Biochemist: The target is an Arm DNA-binding domain-containing protein from Bacteroidota: MLEKNLSLNFFLKGSKKDSNSRYVYLRITIDGICKETSISYKWDLTRWNQKSERAIGNKEDAKILNLHLDSIVSKIHQYKLVLLNTDKTLSIEPLMNFIKGNSEEKPRVLVEFQKHNDEMLKLVPREFAPATHKRYVTARSHVAEFIQRKYKRDDFELRELNYEFIVSYELDMQIKTAH

The starting nanobody, numbered sequentially, is: EVQLLESGGGLVQAGDSLRLSCAASGRPISDYAMGWFRQAPGKEREFVAAILRNFGTTYYADSVKGRFTISRDNAKNTVYLQMNSLKPEDTAIYYCAALSSRDLAGLIKAEGYDYWGQGTQVTVSS

Here is the predicted structure of the unmutated complex.
Amino acid sequence: MLEKNLSLNFFLKGSKKDSNSRYVYLRITIDGICKETSISYKWDLTRWNQKSERAIGNKEDAKILNLHLDSIVSKIHQYKLVLLNTDKTLSIEPLMNFIKGNSEEKPRVLVEFQKHNDEMLKLVPREFAPATHKRYVTARSHVAEFIQRKYKRDDFELRELNYEFIVSYELDMQIKTAH
Amino acid sequence: EVQLLESGGGLVQAGDSLRLSCAASGRPISDYAMGWFRQAPGKEREFVAAILRNFGTTYYADSVKGRFTISRDNAKNTVYLQMNSLKPEDTAIYYCAALSSRDLAGLIKAEGYDYWGQGTQVTVSS
């Protein structure tokens, strides 16, 4: 299959005309379809070269911005390579979601479990029995112990959950209950 | 409000490796750029390393580049500093810090950081 045309362009965008401070943006174009997103860093427009799409100079903040812009480009190309190796088509909305996923906090299993248990507790005894809440507290503890025992980690991101995790958890629970 | 607690410091010999940990609580570390600073006796606190909140971007002081590696584990809410090929000049109290601002100039300056740990001592003998 022919490779899709992908264009990445960094530029400064801002609304205040009485300051030099702008926000750094990324424009993504795939086969004529174009979307923009903020990379959420401010920059001085007098220290920006739009031809190179990079910060000017050798001060530390310019070096850091340029490293960050290079990191973004590298991650997007890695994503594109994964699509090619799995015979998937590069398209604008999945790429935008990939970029958002790299820019946003990821939900974690034990954090979300605790939030659920805390919300349940607020509704005890009216909506839930105290024993029901206790069972959920115990369940969270078992998941936490399993994650630490099997993976030597304190938590998992929700997106890391897969079939292997579920099967391993079920086996671990069978071993514990056999005694 | 995030709380930060460093660990993993100690006494080692020149050439050794050491891994510092910074356990965070209260808020996810993914909300912040994270940094390591150090302070030797009689000196001001100096920048060591930072990791931006996204895309895996890291930045290092020239004195540690190639020897130290900053990383994060969002599942453990923990930031690490892997210190290899340690020198007596690396002797200092090491501080973990969190930066909520998106001003890149503040990344390498102690006064830019909003939240600090209590520090962990690293001593490198010859």
């Amino acid at each position: 299959m022919l490779e899709k045309n992908l264009s990445l362009n960094f530029f400064l965008k801002g609304s205040k005309k009485d300051s030099n401070s702008r926000y750094v943006y990324l424009r993504i174009t795939i086969d004529g379809i174009c979307k923009e997103t903020s990379i959420s860093y401010k920059w001085d427009l007098t220290r920006w070269n739009q031809k190179s799409e990079r910060a000017i100079g050798n001060k530390e903040d310019a070096k850091i911005l340029n490293l960050h812009l290079d990191s973004i480009v590298s991650k997007i190309h890695q994503y594109k390579l994964v699509l090619l190796n799995t015979d998937k088509t590069l398209s604008i909305e999945p790429l935008m979601n990939f970029i958002k996923g790299n820019s946003e906090e990821k939900p974690r299993v034990l954090v979300e479990f605790q939030k659920h248990n805390d919300e349940m507790l607020k509704l005890v005894p009216r909506e839930f029995a105290p024993a029901t809440h206790k069972r959920y507290v115990t369940a969270r503890s078992h998941v936490a112990e399993f994650i630490q025992r099997k993976y030597k980690r304190d938590d998992f991101e929700l997106r890391e959950l897969n079939y292997e995790f579920i099967v391993s958890y079920e086996l671990d629970m069978q071993i514990k209950t056999a005694h | 409000e995030v709380q930060l607690l460093e660990s993993g410091g100690g006494l080692v010999q020149a050439g050794d490796s050491l891994r510092l940990s910074c356990a965070a609580s209260g808020r996810p570390i993914s909300d912040y750029a994270m940094g390591w600073f150090r302070q030797a006796p009689g000196k001001e606190r100096e920048f060591v390393a930072a990791i931006l909140r996204n895309f895996g971007t890291t930045y290092y002081a020239d004195s540690v580049k190639g020897r130290f590696t900053i990383s994060r584990d969002n599942a453990k809410n923990t930031v690490y500093l892997q210190m290899n090929s340690l020198k007596p000049e690396d002797t200092a109290i090491y501080y973990c810090a969190a930066l909520s601002s998106r001003d890149l100039a503040g990344l390498i300056k102690a006064e830019g950081y909003d939240y600090w740990g209590q520090g962990t001592q690293v001593t490198v003998s010859s």

Structural biologist: All structures and outcomes here are computed predictions, not measurements.

Biochemist: What does L104W do to the nanobody?

Structural biologist: L104, in CDR3, sits against target Y41, D61, I64 and L65. The mutant ranks far worse than the start. Tryptophan trades D61 for target H68 and the pose shifts, probably because its double ring is too bulky.

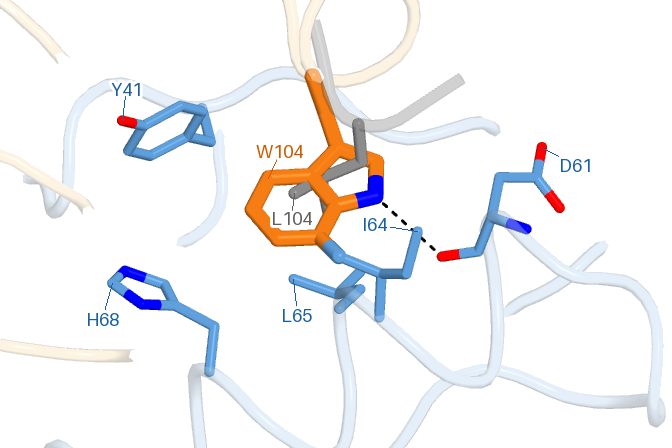
L104W beside target Y41, D61, I64, L65 and H68, with the old side chain gray, the new orange and target residues blue. Dashes in these pictures mark polar contacts in a single prediction; the discussion ignores those that don't recur across predictions.

Biochemist: What about L52S/L104I/I108Y?

Structural biologist: Besides L104, this replaces CDR2's L52, which touches target H68, and CDR3's I108, which touches target E60. It ranks far worse. No reliable pose emerges, and no single substitution can be blamed.

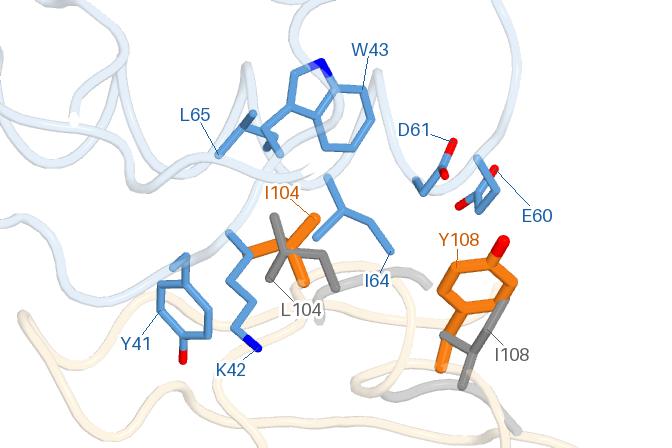
L104I/I108Y near target Y41, E60, D61 and I64.

Biochemist: And L107G?

Structural biologist: L107 rests on target I64, and the mutant ranks worse. Glycine makes no lasting contact. The pose shifts, with binder I108 reaching I64 and binder R102 hydrogen-bonding to the target backbone, but these apparently cannot replace leucine's hydrophobic packing.

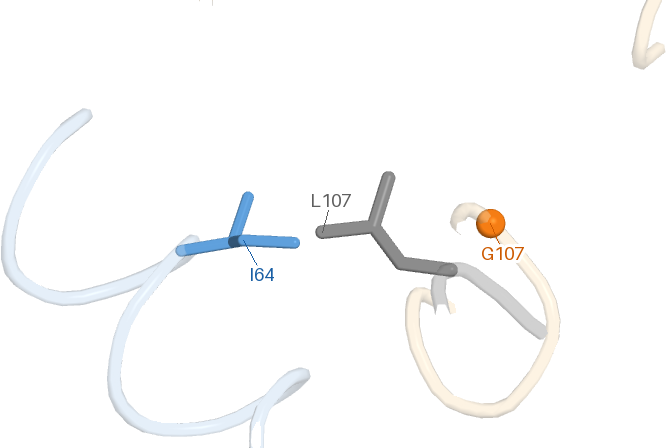
L107G beside target I64.

Biochemist: How does N54Q/F55L/L104I fare?

Structural biologist: In CDR2, N54 hydrogen-bonds to target H68 and touches N102 and S103, while F55 nestles among target H68, I72, K75, I99 and N102. The ranking is about level, so the start remains the current lead. In a shifted pose, glutamine bonds to target S38's backbone, leucine meets target I72, K75, F98 and I99, and isoleucine keeps L104's partners, adding target W43. Conserving each side chain's character probably allows this repacking.

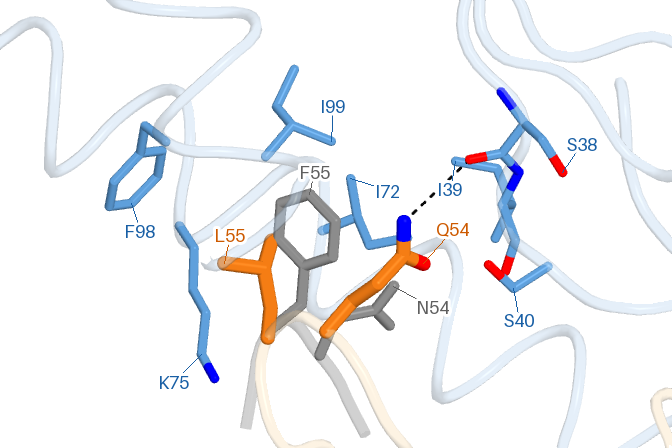
N54Q/F55L near target S38, I39, I72 and I99, with the old binder overlaid on the new pose.

Biochemist: What happens with R102M?

Structural biologist: R102 lies against target S40 and Y41. This mutant ranks better and becomes the current lead. Methionine touches the same pair, so the contacts leave the gain unexplained, though that packing seems not to need a charge.

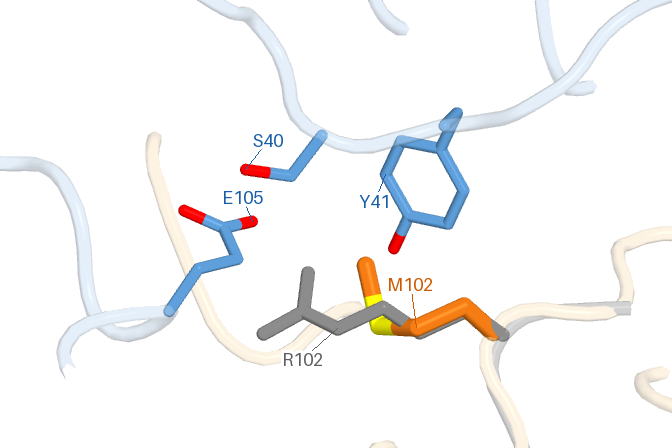
R102M near target S40, Y41 and E105, with the old binder overlaid on the new pose.

Biochemist: From there, M102R/G106L/E111D?

Structural biologist: M102 touches target S40 and Y41, whereas binder G106 and E111 have no stable target partners. The combination ranks better and is carried forward. Arginine keeps the same neighbors, and neither L106 nor D111 engages the target steadily. Since position 102 merely reverts, the advantage over the start lies with one or both of the others, perhaps through CDR3's shape.

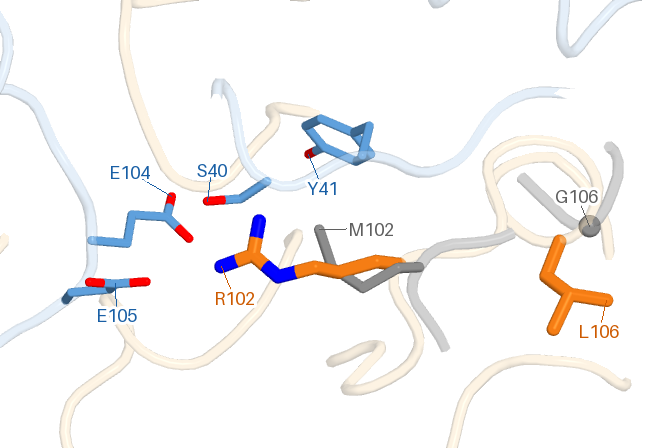
M102R/G106L near target S40, Y41, E104 and E105.

Biochemist: What about R27Y/P28R/L104F?

Structural biologist: In CDR1, R27 grazes target D154 and P28 has no regular partner; L104 touches target Y41, D61, I64 and L65. The mutant roughly ties with the current lead, which stays. Neither new CDR1 residue holds a contact, while phenylalanine keeps leucine's partners, suggesting that a single ring fits.

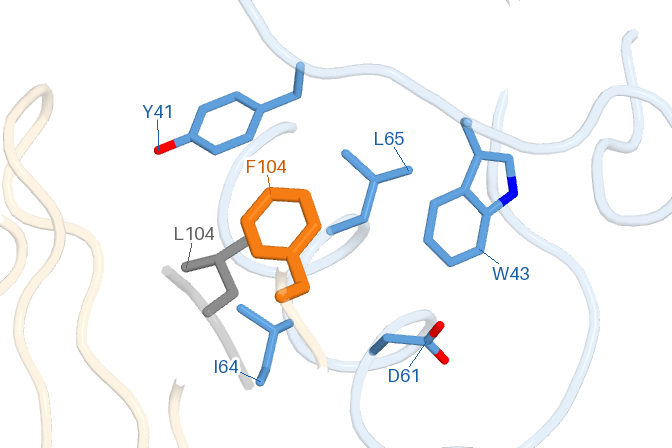
L104F among target Y41, W43, D61, I64 and L65.

Biochemist: And F55D/T58S/A105L?

Structural biologist: F55 occupies the patch around target I72 and I99, T58 brushes target L67, and A105 touches target D61. The result ranks far worse, with no dependable pose. Burying aspartate in a hydrophobic patch is a plausible cause, though it isn't isolated here.

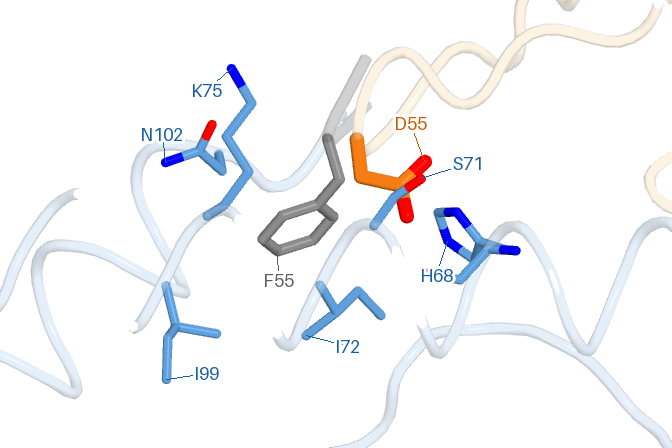
F55D near target H68, I72, K75 and I99, with the mutant overlaid on the earlier pose.

Biochemist: How does N54S/T57S/R102L do?

Structural biologist: In the current lead, N54 hydrogen-bonds to target N102's backbone. T57 touches target L67 and bonds to H68 and S71, and R102 meets target S40 and Y41. Together the substitutions rank far worse. The pose shifts: S54 loses its hydrogen bond, S57 keeps its bonds but leaves L67, and L102 leaves S40 while gaining a backbone bond to target K42. Looser CDR2 packing may contribute.

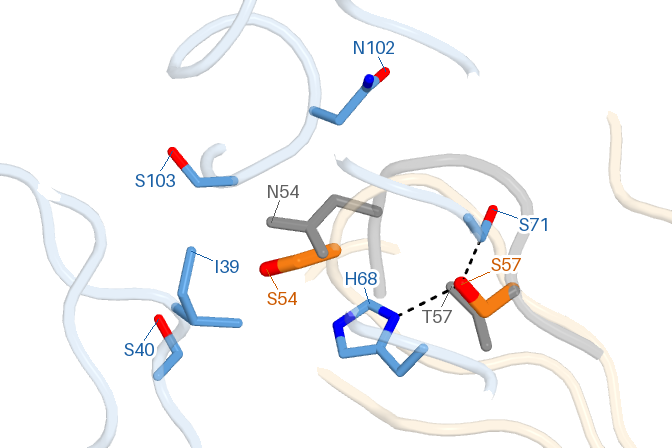
N54S/T57S near target H68, S71, N102 and S103, with the old binder overlaid on the new pose.

Biochemist: What does F55K do?

Structural biologist: It replaces the ring lying among target H68, I72, K75, I99 and N102, and ranks far worse. The prediction settles on no clear pose. Lysine probably suits neither the hydrophobic surface nor the positive K75.

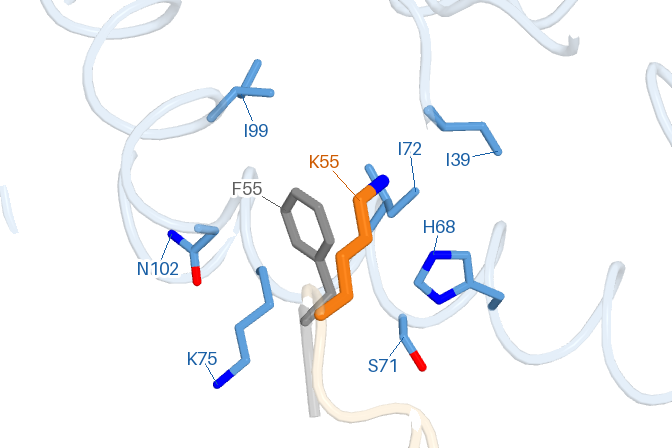
F55K near target H68, I72, K75 and I99, with the mutant overlaid on the earlier pose.

Biochemist: And A105V?

Structural biologist: A105 sits against target D61. Valine ranks worse. It keeps that contact, but binder F55 loses target I99 and binder L104 loses target I64, so the branched side chain may disturb how the loops sit.

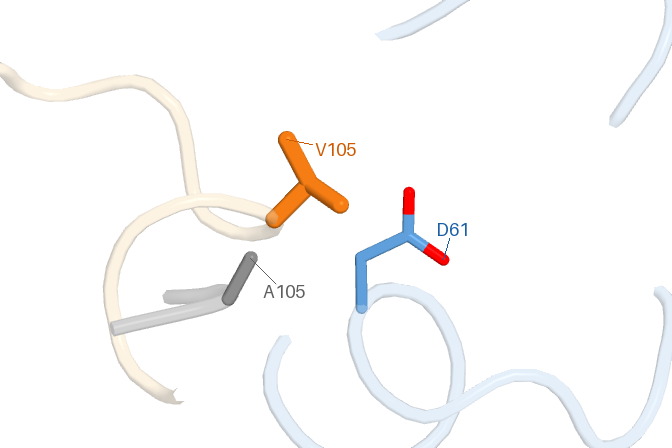
A105V beside target D61.

Biochemist: What about L107R?

Structural biologist: L107 covers target I64, and with arginine the design ranks far worse. R107 only skims target Y41, and binder Y59 stops packing against target E60. Gains elsewhere, including a salt bridge from binder R102 to target E104, don't compensate. As with glycine, losing leucine's hydrophobic contact is the likely cost.

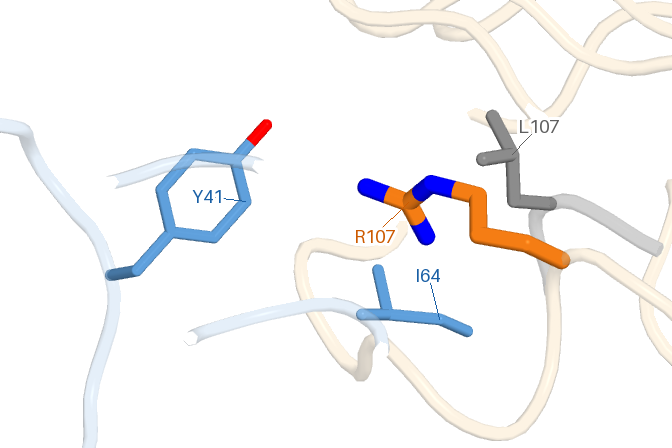
L107R beside target Y41 and I64.

Biochemist: How about R102Y?

Structural biologist: R102 leans on target S40 and Y41. The ranking hardly moves, and the current lead keeps arginine. Tyrosine touches both residues too, suggesting that quite different side chains can cover this spot.

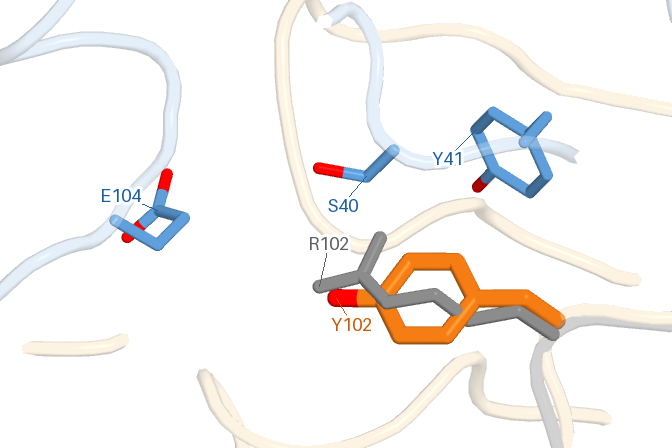
R102Y near target S40, Y41 and E104.

Biochemist: And R53W?

Structural biologist: R53, in CDR2, has no consistent target contact. The mutant ranks worse. Tryptophan reaches target S40, but binder R102 loses it, N54 loses its bond to target N102, and Y59 its packing against target E60. The new contacts, including some from binder F55 and T57, seem to displace more useful ones.

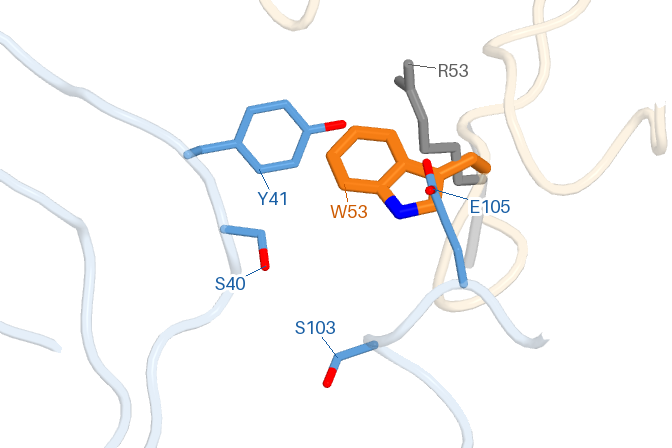
R53W near target S40, Y41 and S103, with the old binder overlaid on the new pose.

Biochemist: What comes of G26A/D31L/R102V?

Structural biologist: G26 has no stable partner, D31 forms a salt bridge with target R108, and R102 touches target S40 and Y41. This one ranks far worse. In a shifted pose, A26 stays unengaged, L31 only brushes target E104, and V102 adds target K42 to arginine's partners. The lost salt bridge may matter, but the effects cannot be separated.

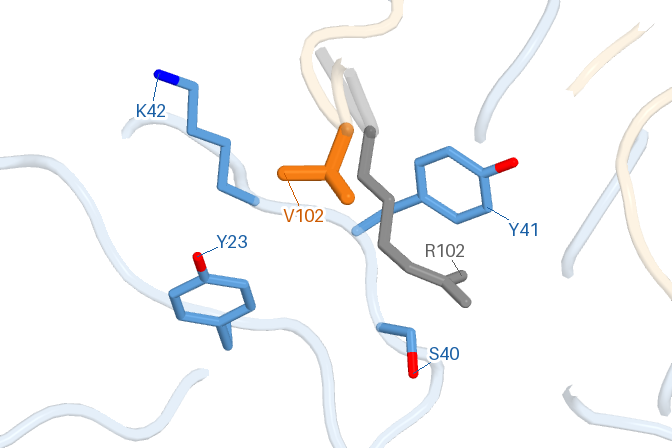
R102V near target S40, Y41 and K42, with the old binder overlaid on the new pose.

Biochemist: What does P28T do?

Structural biologist: P28 makes no lasting target contact. The mutant ranks about the same and isn't kept. Threonine makes none either, which probably explains the tie.

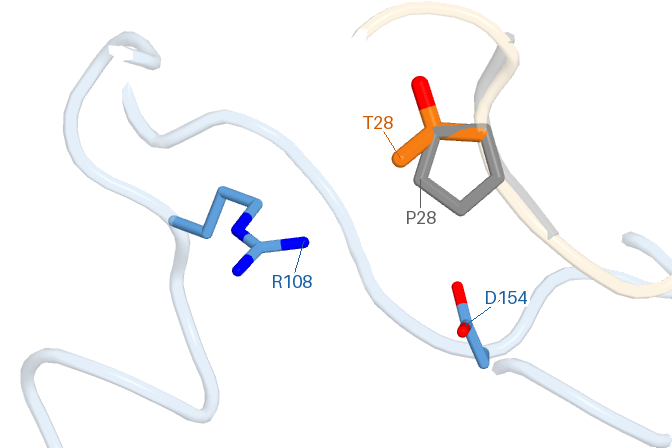
P28T near target R108 and D154, with the old binder overlaid on the new pose.

Biochemist: And P28K/R53N/Y59V?

Structural biologist: P28 and R53 lack steady partners, while Y59 hydrogen-bonds to target E60 and lies across E60, I64 and L67. The mutant ranks far worse and has no trustworthy pose. Losing the tyrosine is the likeliest cause, though the other substitutions could contribute.

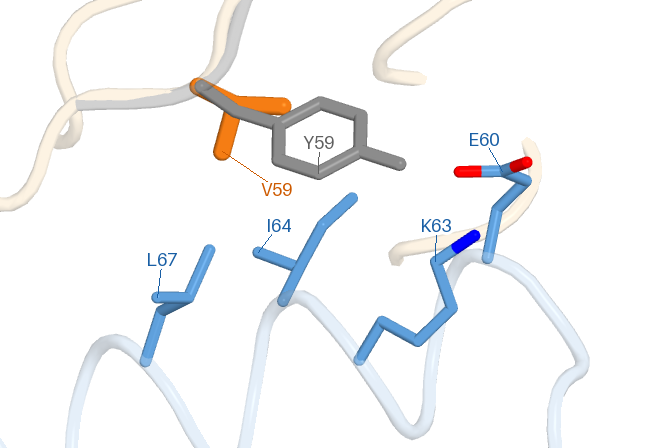
Y59V near target E60, K63, I64 and L67, with the mutant overlaid on the earlier pose.

Biochemist: Which design ranks best overall?

Structural biologist: The one that differs from the start by G106L/E111D: EVQLLESGGGLVQAGDSLRLSCAASGRPISDYAMGWFRQAPGKEREFVAAILRNFGTTYYADSVKGRFTISRDNAKNTVYLQMNSLKPEDTAIYYCAALSSRDLALLIKADGYDYWGQGTQVTVSS

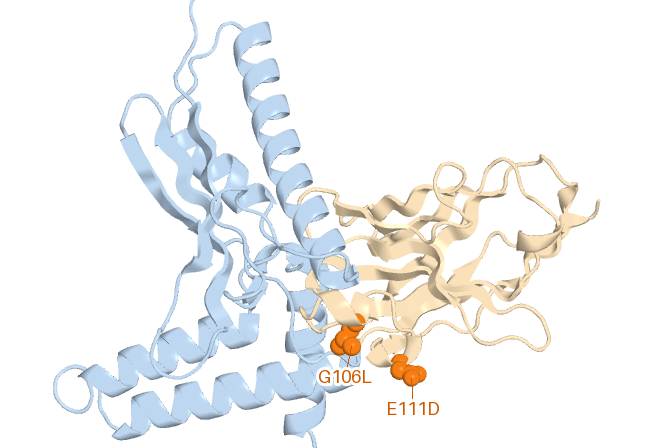
The final complex, with the target pale blue, the binder pale orange and the G106L/E111D side chains as orange spheres.

Biochemist: So what does this target want from a binder?

Structural biologist: The predictions favor hydrophobic cover along the target's helical surface from E60 to K75. In CDR2, that means a nonpolar residue at 55, phenylalanine or possibly leucine, supported by L52 and hydrogen bonds from N54, T57 and Y59. In CDR3, they favor leucine at 104 and 107 and a small alanine at 105. Phenylalanine or isoleucine at 104 is tolerated in some combinations, and 102 accepts arginine, methionine or tyrosine. L106 with D111 is favored without steady target contact, and binder D31 adds a modelled salt bridge to target R108.

They disfavor charge at 55, glycine or arginine at 107, tryptophan at 53 or 104, and valine at 105. Shrinking 52, 54, 57 or 59, or removing the acid at 31, also looks risky, although that evidence comes only from combined substitutions.